# Redesigning an antibody Fv against a PqqD family protein

The target is a PqqD family protein from the Terrabacteria group: MTFPSRQHVTVPEHVLFRELKGEAVLLNLVNECYFGLDAMGTTMWQKLTTQSTVQEAYEVLLSSYAVAPDVLQTDITRLITELVENGLLELSDG

The starting Fv, with heavy (HC) and light (LC) chains each numbered sequentially: VH: QVQLVQSGAEVKKPGSSVKVSCKASGGTSSLYLISWVRQAPGQGLEWMGRIVNFDDYTNYAQKFQGRVTITADKSTSTAYMELSSLRSEDTAVYYCARTQLPEARNKNPQRKEVWGQGTAVTVSS VL: DIQMTQSPSSLSASVGDRVTITCRASQSVDDYLSWYQQKPGKAPKLLIYAASKLQSGVPSRFSGSGSGTDFTLTITSLQPEDFATYYCQQSGGIIYTFGQGTKVEIK

Here is the predicted structure of the unmutated complex.
């Protein structure tokens, strides 16, 4: 178990997502800014927000891409940290 | 530099509708919001709603929910605000405003906001 | 919707005066608060965003402070061009609201 088993993210109501040509933007209607996601960031965000837990998103991404487990863990953690710091995700344990 | 040009003044009868246009000229492709704000004679500013430029996502102030429709035509760079079931209290100047959104990680953001010249709408019986 | 209350509704001042205008939100809006200036017959002009950040091209005699529910706009040395109506606007929720305005008049 790489992530806490009940850890999950939720998208605040004031955050919009739009995918364009494999990349995406997240729009924060409250602080009026956007956060750009490259192709891998978009994929990680989509799995994080559609799977029940961060662990499940991690497992799906590991099975779908040729990536080292510790590299993926680091990338997911960094992405979540940045998005939470910018008010674009909320992180919960259960 | 982006400029917003709004449609001309209108005189309307109670119960009718008005559709005000807001055409953007100049500028580059980017993420922005188009907001609509009105001001009745001698009164303060009143936020009506907005549309996001990359889809038809809209939000309306509760006071206008059900009477206002904000749309955009990307091919002409024009946003529209339609207000239905007009009454004398809707007499106001209607403004559009465009806010260009900075990227969240930019530590030195340039906040850019442009307003249209306003459209006077008079509702008289 | 979040209510914004400005004080005072109007004030009279002389050139060179220090002017303060306050704005109170009915619930916390963090620092998502803007100040606008409007002159008769003109569209509003953004002065300050994020409670305290000065918009490009706005003179440094304008400043904003506060967070949460209580906010202040200060003009440290009023100039002839500063006689106008001032509005706060919150964007702490998805639905934005303006304060009712503060008219600054020449004494």
């Amino acid at each position: 178990m790489t992530f806490p088993s009940r850890q999950h993210v939720t998208v605040p109501e004031h955050v919009l997502f739009r995918e364009l040509k494999g990349e995406a933007v997240l729009l924060n209607l409250v602080n009026e800014c956007y956060f750009g996601l490259d192709a891998m960031g978009t994929t990680m965000w989509q799995k994080l927000t559609t799977q029940s837990t961060v662990q499940e998103a991690y497992e799906v991404l590991l099975s779908s891409y040729a990536v080292a487990p510790d590299v993926l863990q680091t990338d997911i953690t960094r992405l979540i940290t940045e998005l939470v710091e910018n008010g674009l995700l909320e992180l919960s344990d259960g | 530099q982006v400029q917003l040009v709004q449609s001309g003044a209108e005189v309307k009868k109670p119960g009718s509708s008005v559709k005000v246009s807001c055409k953007a000229s100049g500028g580059t492709s980017s993420l922005y919001l188009i907001s609509w704000v009105r001001q009745a004679p001698g009164q303060g500013l009143e936020w009506m709603g907005r549309i996001v430029n990359f889809d038809d996502y809209t939000n309306y102030a509760q006071k206008f929910q059900g009477r206002v429709t904000i749309t955009a035509d990307k091919s002409t760079s024009t946003a529209y605000m339609e207000l239905s079931s007009l009454r004398s209290e809707d007499t106001a100047v209607y403004y559009c405003a465009r806010t260009q959104l900075p990227e969240a990680r930019n530590k030195n953001p340039q906040r850019k906001e442009v307003w249209g010249q306003g459209t006077a709408v008079t509702v008289s019986s | 919707d979040i209510q914004m209350t400005q004080s005072p509704s109007s004030l009279s001042a002389s050139v060179g005066d220090r002017v303060t205008i306050t704005c109170r939100a009915s619930q916390s809006v963090d620092d998502y608060l803007s100040w606008y200036q409007q002159k008769p017959g003109k569209a509003p002009k953004l002065l300050i965003y994020a409670a305290s950040k000065l918009q490009s091209g706005v003179p440094s005699r304008f400043s904003g402070s506060g967070s949460g529910t209580d906010f202040t706009l200060t003009i440290t040395s009023l100039q002839p061009e500063d006689f106008a109506t001032y509005y706060c606007q919150q964007s702490g929720g998805i639905i934005y609201t303006f304060g009712q305005g503060t008219k600054v008049e020449i004494k």

All structures and binding effects here are computed predictions, not measurements.

## Trial 1: HC p.Tyr57Glu + HC p.Leu101Tyr

Q: Claim: this variant and the starting design bind about equally. True or false?

A: False; predicted binding is far worse. Originally, HC Tyr57 in CDR-H2 rests on target Leu16 and Leu29, and HC Leu101 in CDR-H3 on target Leu27 and Glu32. The variant cannot be placed reliably. A charge beside those leucines may be costly, but neither replacement is tested alone. The starting design remains the incumbent.

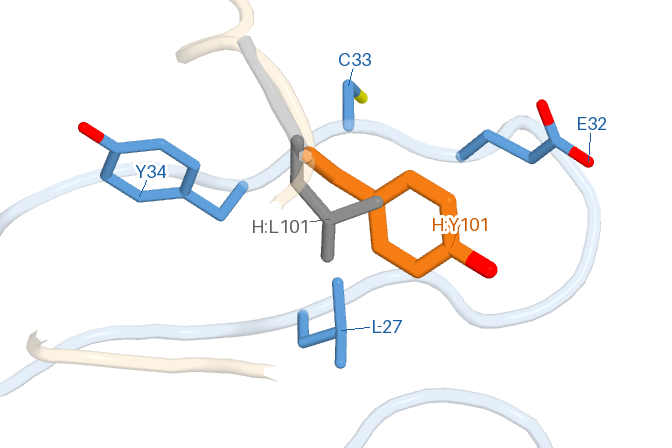
HC p.Leu101Tyr near target Leu27 and Glu32, with the old side chain gray, the new one orange and target residues blue. Here and below, any dashes link polar atoms that lie close in one sampled model; the text counts only contacts that most of the models share.

## Trial 2: HC p.Leu101Val + HC p.Ala104Lys + LC p.Ser91Met

Q: Can you tell me, please, whether binding gets worse or better with these replacements?

A: Worse, the prediction says. In CDR-H3, HC Val101 keeps target Leu27 but trades Glu32 for Cys33 and Tyr34, while HC Lys104 leaves target Phe35 for Cys33 and Asn86. In CDR-L3, methionine meets target Glu32 but lacks the serine hydroxyl that bonds to target Val30's backbone. The new contacts apparently fail to repay those losses.

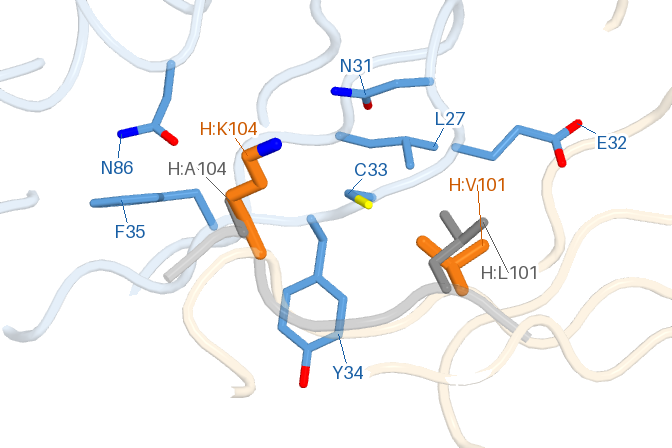
HC p.Ala104Lys + HC p.Leu101Val near target Leu27, Tyr34, Phe35 and Asn86.

## Trial 3: HC p.Glu103Met + LC p.Tyr32Val + LC p.Gly93Pro

Q: Hey, these three together: good idea or bad idea for binding?

A: Bad idea; modelled binding drops. HC Met103 in CDR-H3 still touches target Tyr34 but loses glutamate's hydrogen bond to the target Gly36 backbone. Shrinking LC Tyr32 in CDR-L1 gives up target Val30 and Asn31, probably for lack of reach. LC Pro93 in CDR-L3 offers no lasting contact in return.

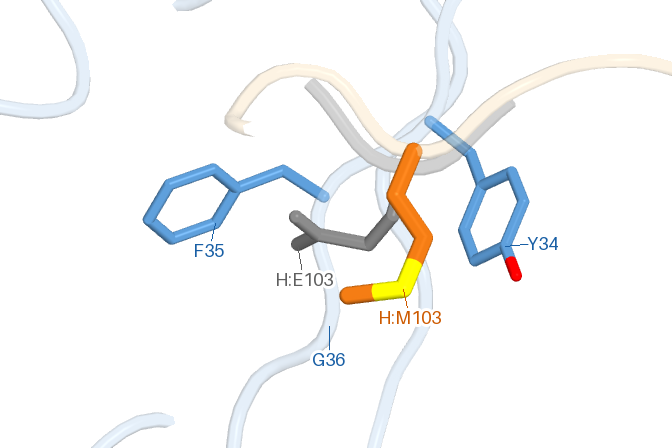
HC p.Glu103Met beside target Tyr34, Phe35 and Gly36.

## Trial 4: HC p.Val52Gln + HC p.Arg111Tyr + LC p.Ile94Ser

Q: Claim: this variant binds about as well as the incumbent. True or false?

A: False; it is predicted to bind far worse. In the incumbent, HC Val52 in CDR-H2 sits against target Leu16 and Leu27, HC Arg111 in CDR-H3 forms a salt bridge with target Glu32, and LC Ile94 in CDR-L3 touches target Glu13 and His14. Removing both hydrophobic surface and a paired charge plausibly hurts, though no dependable structure emerges to show how.

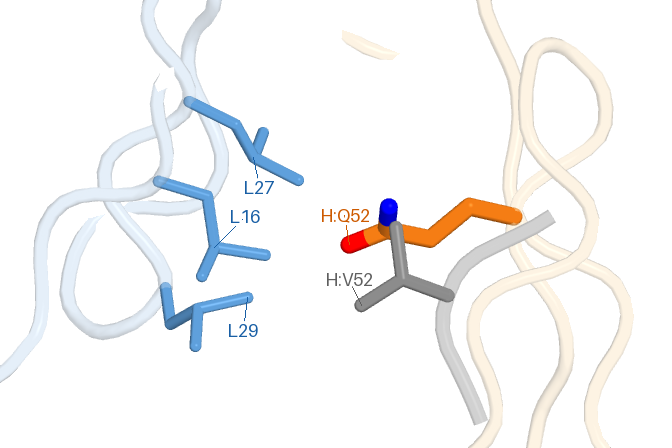
HC p.Val52Gln near target Leu16, Leu27 and Leu29.

## Trial 5: HC p.Val52Tyr + HC p.Asp55Arg + HC p.Leu101His

Q: Can you tell me whether this combination makes binding worse or better?

A: Far worse, by prediction, and the binding geometry is uncertain. HC Val52 and HC Leu101, both aliphatic neighbours of target Leu27, become more polar rings that may fit poorly. HC Asp55 in CDR-H2 grazes target Arg18, so an arginine there could be repelled.

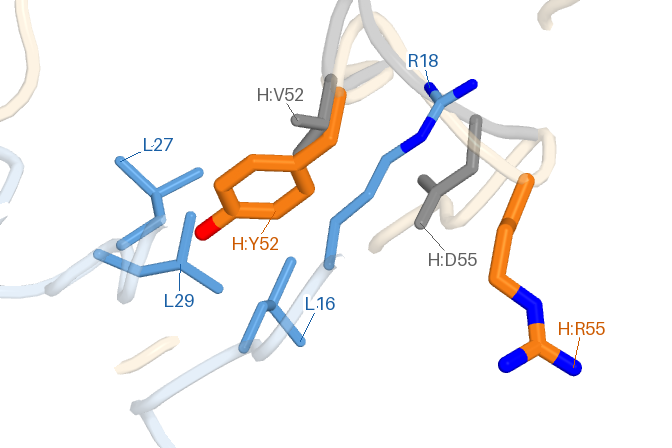
HC p.Val52Tyr + HC p.Asp55Arg overlaid on the earlier design's pose, near target Leu16, Arg18 and Leu27.

## Trial 6: HC p.Phe54Leu + LC p.Gly93Ala

Q: How about this pair: good idea or bad idea for binding?

A: Neither, really. Predicted binding holds steady, and the incumbent stays. HC Leu54 in CDR-H2 covers target Arg18 and Leu27 as phenylalanine does, though the backbone hydrogen bond to Arg18 goes. LC Ala93, like glycine, only brushes target Val30. The ring at HC 54 seems dispensable here.

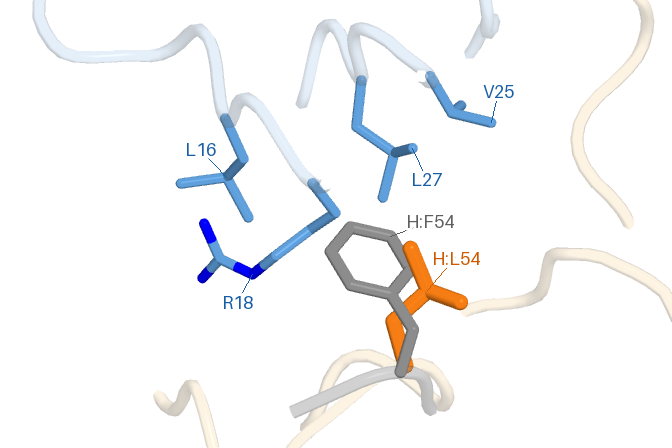
HC p.Phe54Leu beside target Arg18 and Leu27.

## Trial 7: HC p.Leu31Ile + HC p.Pro102Lys + LC p.Ile94Leu

Q: Claim: these replacements leave binding about the same. True or false?

A: False; computed binding is better, and this variant becomes the incumbent. HC Lys102 in CDR-H3 keeps the backbone pairing with target Tyr34 and extends it to Glu32. Proline has no amide hydrogen to donate, so the benefit may lie in the backbone.

HC Ile31 in CDR-H1 trades target Val25 for Leu27, and LC Leu94 adds target Leu29. Any of the three could contribute.

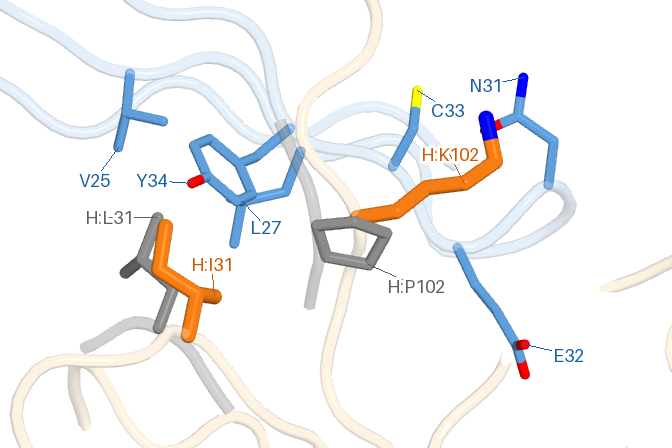
HC p.Pro102Lys + HC p.Leu31Ile near target Leu27, Glu32 and Tyr34.

## Trial 8: HC p.Leu33Trp + HC p.Arg111Asn

Q: Could you tell me, please, whether binding gets worse or better with this pair?

A: Worse, as modelled. HC Trp33 in CDR-H1 presses against target Leu29 and Glu32, which leucine only skims. But the short, neutral HC Asn111 abandons the salt bridge to target Glu32. The extra packing may not cover that loss.

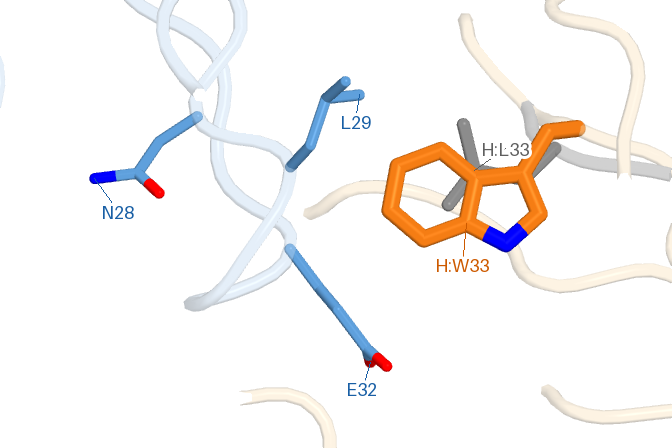
HC p.Leu33Trp beside target Asn28, Leu29 and Glu32.

## Trial 9: HC p.Thr28Ser + HC p.Ile31Leu + HC p.Glu103Asp

Q: Hey, this trio: good or bad for binding?

A: Neither; predicted affinity is about level, so nothing carries forward. HC 28 in CDR-H1 has no stable target contact either way. HC Leu31 loses target Leu27, but both it and HC Asp103 stay on target Tyr34. This hints that HC Ile31 is not the main source of trial 7's gain.

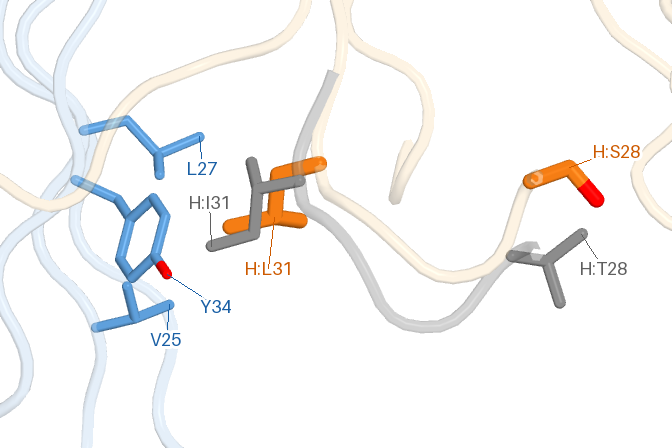
HC p.Ile31Leu + HC p.Thr28Ser with target Val25, Leu27 and Tyr34.

## Trial 10: HC p.Leu33Arg + HC p.Lys102Leu + LC p.Tyr32Leu

Q: Claim: this variant and the incumbent bind about equally. True or false?

A: False; the variant is expected to bind worse. HC Arg33 gains a salt bridge to target Glu32, and LC Leu32 retains target Val30 and Asn31. HC Leu102 preserves the backbone pairing, yet both it and HC Leu101 lose target Cys33. That loss may matter, and an added salt bridge is no guarantee of improvement.

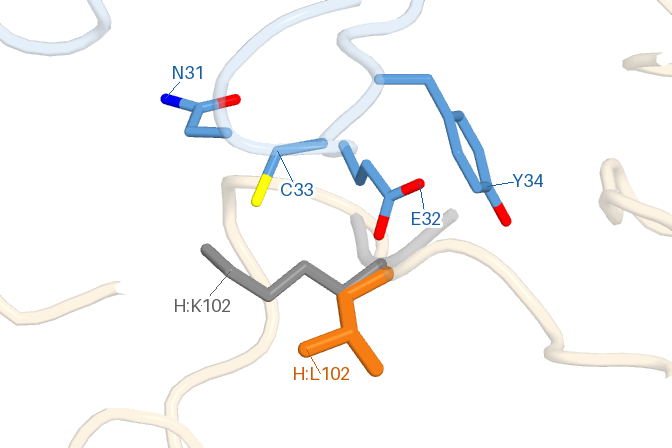
HC p.Lys102Leu beside target Glu32, Cys33 and Tyr34.

## Trial 11: HC p.Leu101Tyr + HC p.Arg105Leu + LC p.Gly92Tyr

Q: Can you tell me whether this variant binds worse or better?

A: Far worse, according to the prediction. HC Tyr101 keeps leucine's partners, and LC Tyr92 in CDR-L3 finds no steady one. HC Leu105 in CDR-H3 still lies against target Phe35 but cannot reproduce arginine's hydrogen bond to the target Gly36 backbone or its salt bridge to target Glu82. Those polar losses are a plausible cause.

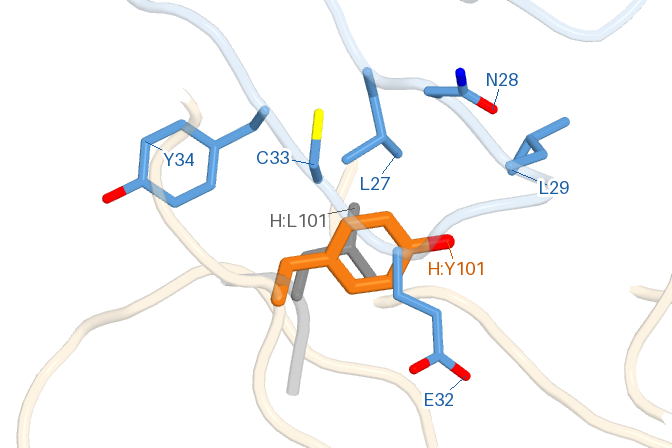
HC p.Leu101Tyr near target Leu27, Glu32 and Cys33.

## Trial 12: HC p.Asn53Ser + HC p.Asp55Phe

Q: And these two in CDR-H2: good idea or bad idea?

A: Good idea; predicted affinity rises, and both join the incumbent. HC Asp55 has a salt bridge with target Arg18 going into this trial. Phenylalanine gives it up and spreads across target Leu16, Phe17, Arg18, Val25 and Leu27. Burying this largely hydrophobic strand surface probably outweighs the charge pair. HC Ser53 makes no persistent contact, though it could influence the loop's shape.

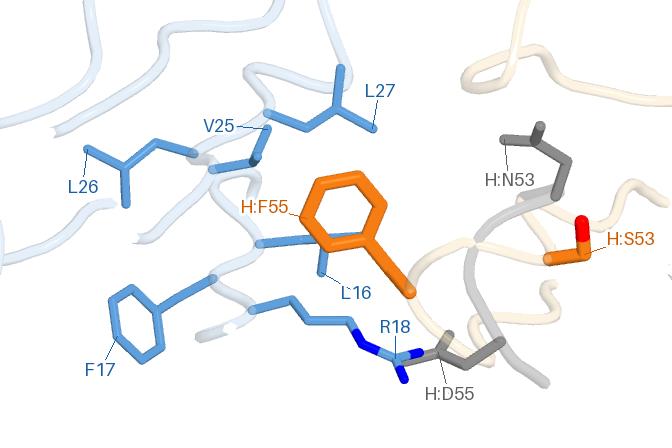
HC p.Asp55Phe + HC p.Asn53Ser, with the old binder overlaid on the new pose, near target Leu16, Arg18, Val25 and Leu27.

## Trial 13: HC p.Asp56Ser + HC p.Tyr57His

Q: Claim: this pair makes little difference to binding. True or false?

A: False; modelled binding is worse. HC 56 in CDR-H2 has no steady hold on the target before or after. HC His57 keeps target Leu16 but loses Leu29, suggesting that a smaller, more polar ring cannot span the leucines as tyrosine does.

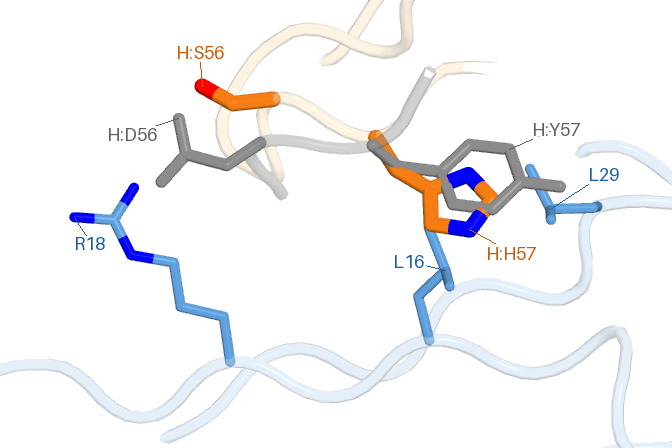
HC p.Tyr57His + HC p.Asp56Ser with target Leu16, Arg18 and Leu29.

## Trial 14: HC p.Ser53Asn + HC p.Lys102Arg

Q: Please tell me, does binding get worse or better here?

A: Worse, as computed. HC Arg102 retains the positive charge and backbone pairing but loses target Cys33, as leucine does in trial 10. Lysine's shape may therefore matter beyond its charge. HC Asn53 stays off the target, although an indirect effect of that reversion is possible.

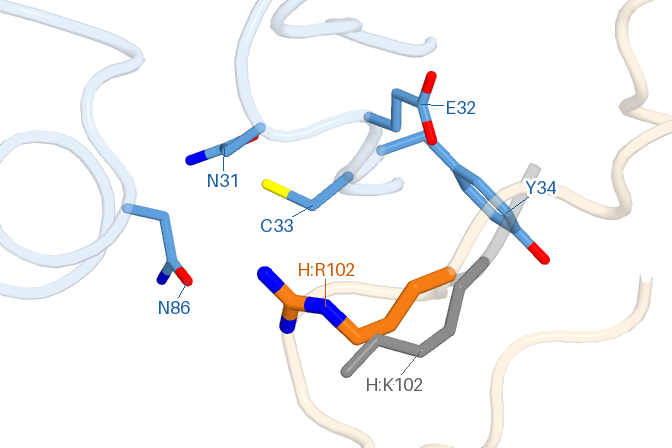
HC p.Lys102Arg near target Glu32, Cys33, Tyr34 and Asn86.

## Trial 15: HC p.Phe55Ile + HC p.Tyr57Thr + HC p.Arg111Lys

Q: Hey, this set: good idea or bad idea for binding?

A: Bad idea; predicted binding drops sharply. HC Ile55 reaches only target Leu16 and Arg18, and HC Thr57 lets go of target Leu29. Since HC Lys111 preserves the salt bridge to target Glu32, the loss of broad aromatic surfaces in CDR-H2 is the likelier explanation.

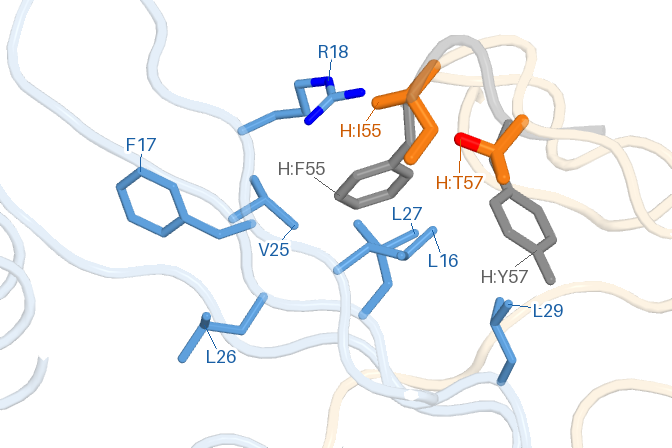
HC p.Phe55Ile + HC p.Tyr57Thr near target Leu16, Arg18, Leu27 and Leu29.

## Trial 16: HC p.Leu101Asp + HC p.Glu103Pro + LC p.Ser91Gly

Q: Claim: this variant roughly matches the incumbent's binding. True or false?

A: False; it is predicted to be far worse, with no trustworthy bound arrangement. In the incumbent, HC Leu101 nestles among target Leu27, Glu32 and Tyr34, where aspartate would face nonpolar surface and a like charge. Proline at HC 103, beside target Tyr34, could distort the neighbouring backbone pairing. LC Ser91 has only a glancing contact with target Val30 to lose.

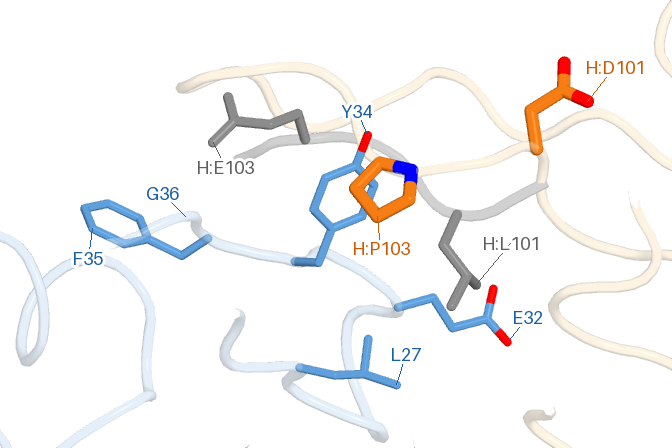
HC p.Leu101Asp + HC p.Glu103Pro overlaid on the earlier design's pose, near target Leu27, Glu32 and Tyr34.

## Trial 17: HC p.Tyr57Ile + HC p.Arg105Lys

Q: Can you tell me, please, whether these replacements make binding worse or better?

A: Far worse, the prediction says. HC Ile57 misses target Leu29, as histidine and threonine do. HC Lys105 stays on target Phe35 but, despite its charge, loses the bonds to target Gly36 and Glu82. Arginine's longer, forked side chain may be needed to reach both, though the two replacements' effects cannot be separated.

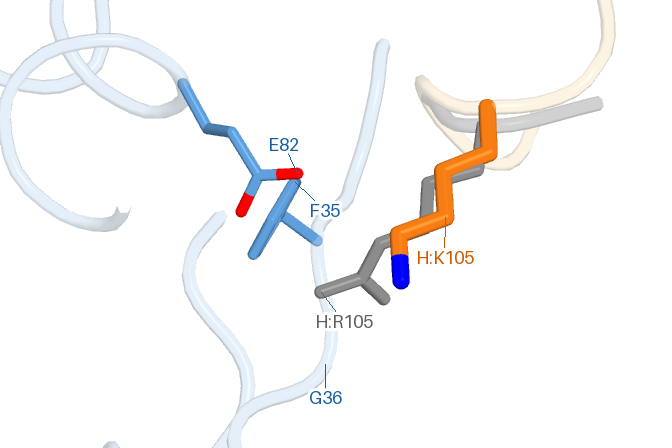
HC p.Arg105Lys with target Phe35, Gly36 and Glu82.

## The resulting design

The best design comes from trial 12 and is predicted to bind far better than the start, with a confidently modelled interface. It carries HC p.Leu31Ile + HC p.Asn53Ser + HC p.Asp55Phe + HC p.Pro102Lys + LC p.Ile94Leu.

Its sequence: VH: QVQLVQSGAEVKKPGSSVKVSCKASGGTSSIYLISWVRQAPGQGLEWMGRIVSFFDYTNYAQKFQGRVTITADKSTSTAYMELSSLRSEDTAVYYCARTQLKEARNKNPQRKEVWGQGTAVTVSS VL: DIQMTQSPSSLSASVGDRVTITCRASQSVDDYLSWYQQKPGKAPKLLIYAASKLQSGVPSRFSGSGSGTDFTLTITSLQPEDFATYYCQQSGGLIYTFGQGTKVEIK

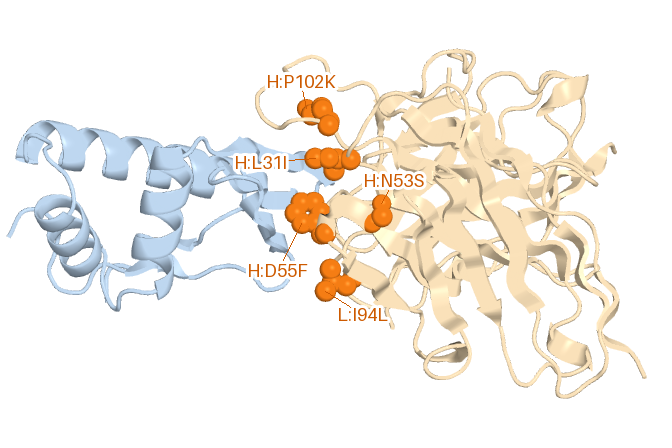
The whole final complex, with the target pale blue, the binder pale orange and side chains that differ from the start as orange spheres.

## What this target wants from a binder

Every trial combines replacements, so preferences at single positions are inferences.

The predictions favor aromatic cover for the target's hydrophobic patch: HC Phe55 over target Leu16, Phe17, Val25 and Leu27, and HC Tyr57 across target Leu16 and Leu29. Leucine appears acceptable at HC 54, at least in the starting design. Nearby, LC Tyr32 covers target Val30 and Asn31, and LC Leu94 covers target His14 and Leu29.

They also favor a CDR-H3 whose backbone pairs with target Glu32 and Tyr34 through HC Lys102 and HC Ala104, with HC Leu101 against target Leu27. Positive charges anchor this loop, with HC Arg105 reaching target Gly36 and Glu82, and HC Arg111 meeting target Glu32.

They argue against smaller side chains at HC 55 and 57, polar or bulky ones at HC 52 and 101, and proline in the paired stretch of CDR-H3. Replacing either anchoring arginine also looks risky, and at HC 105 even keeping the charge does not keep the contacts.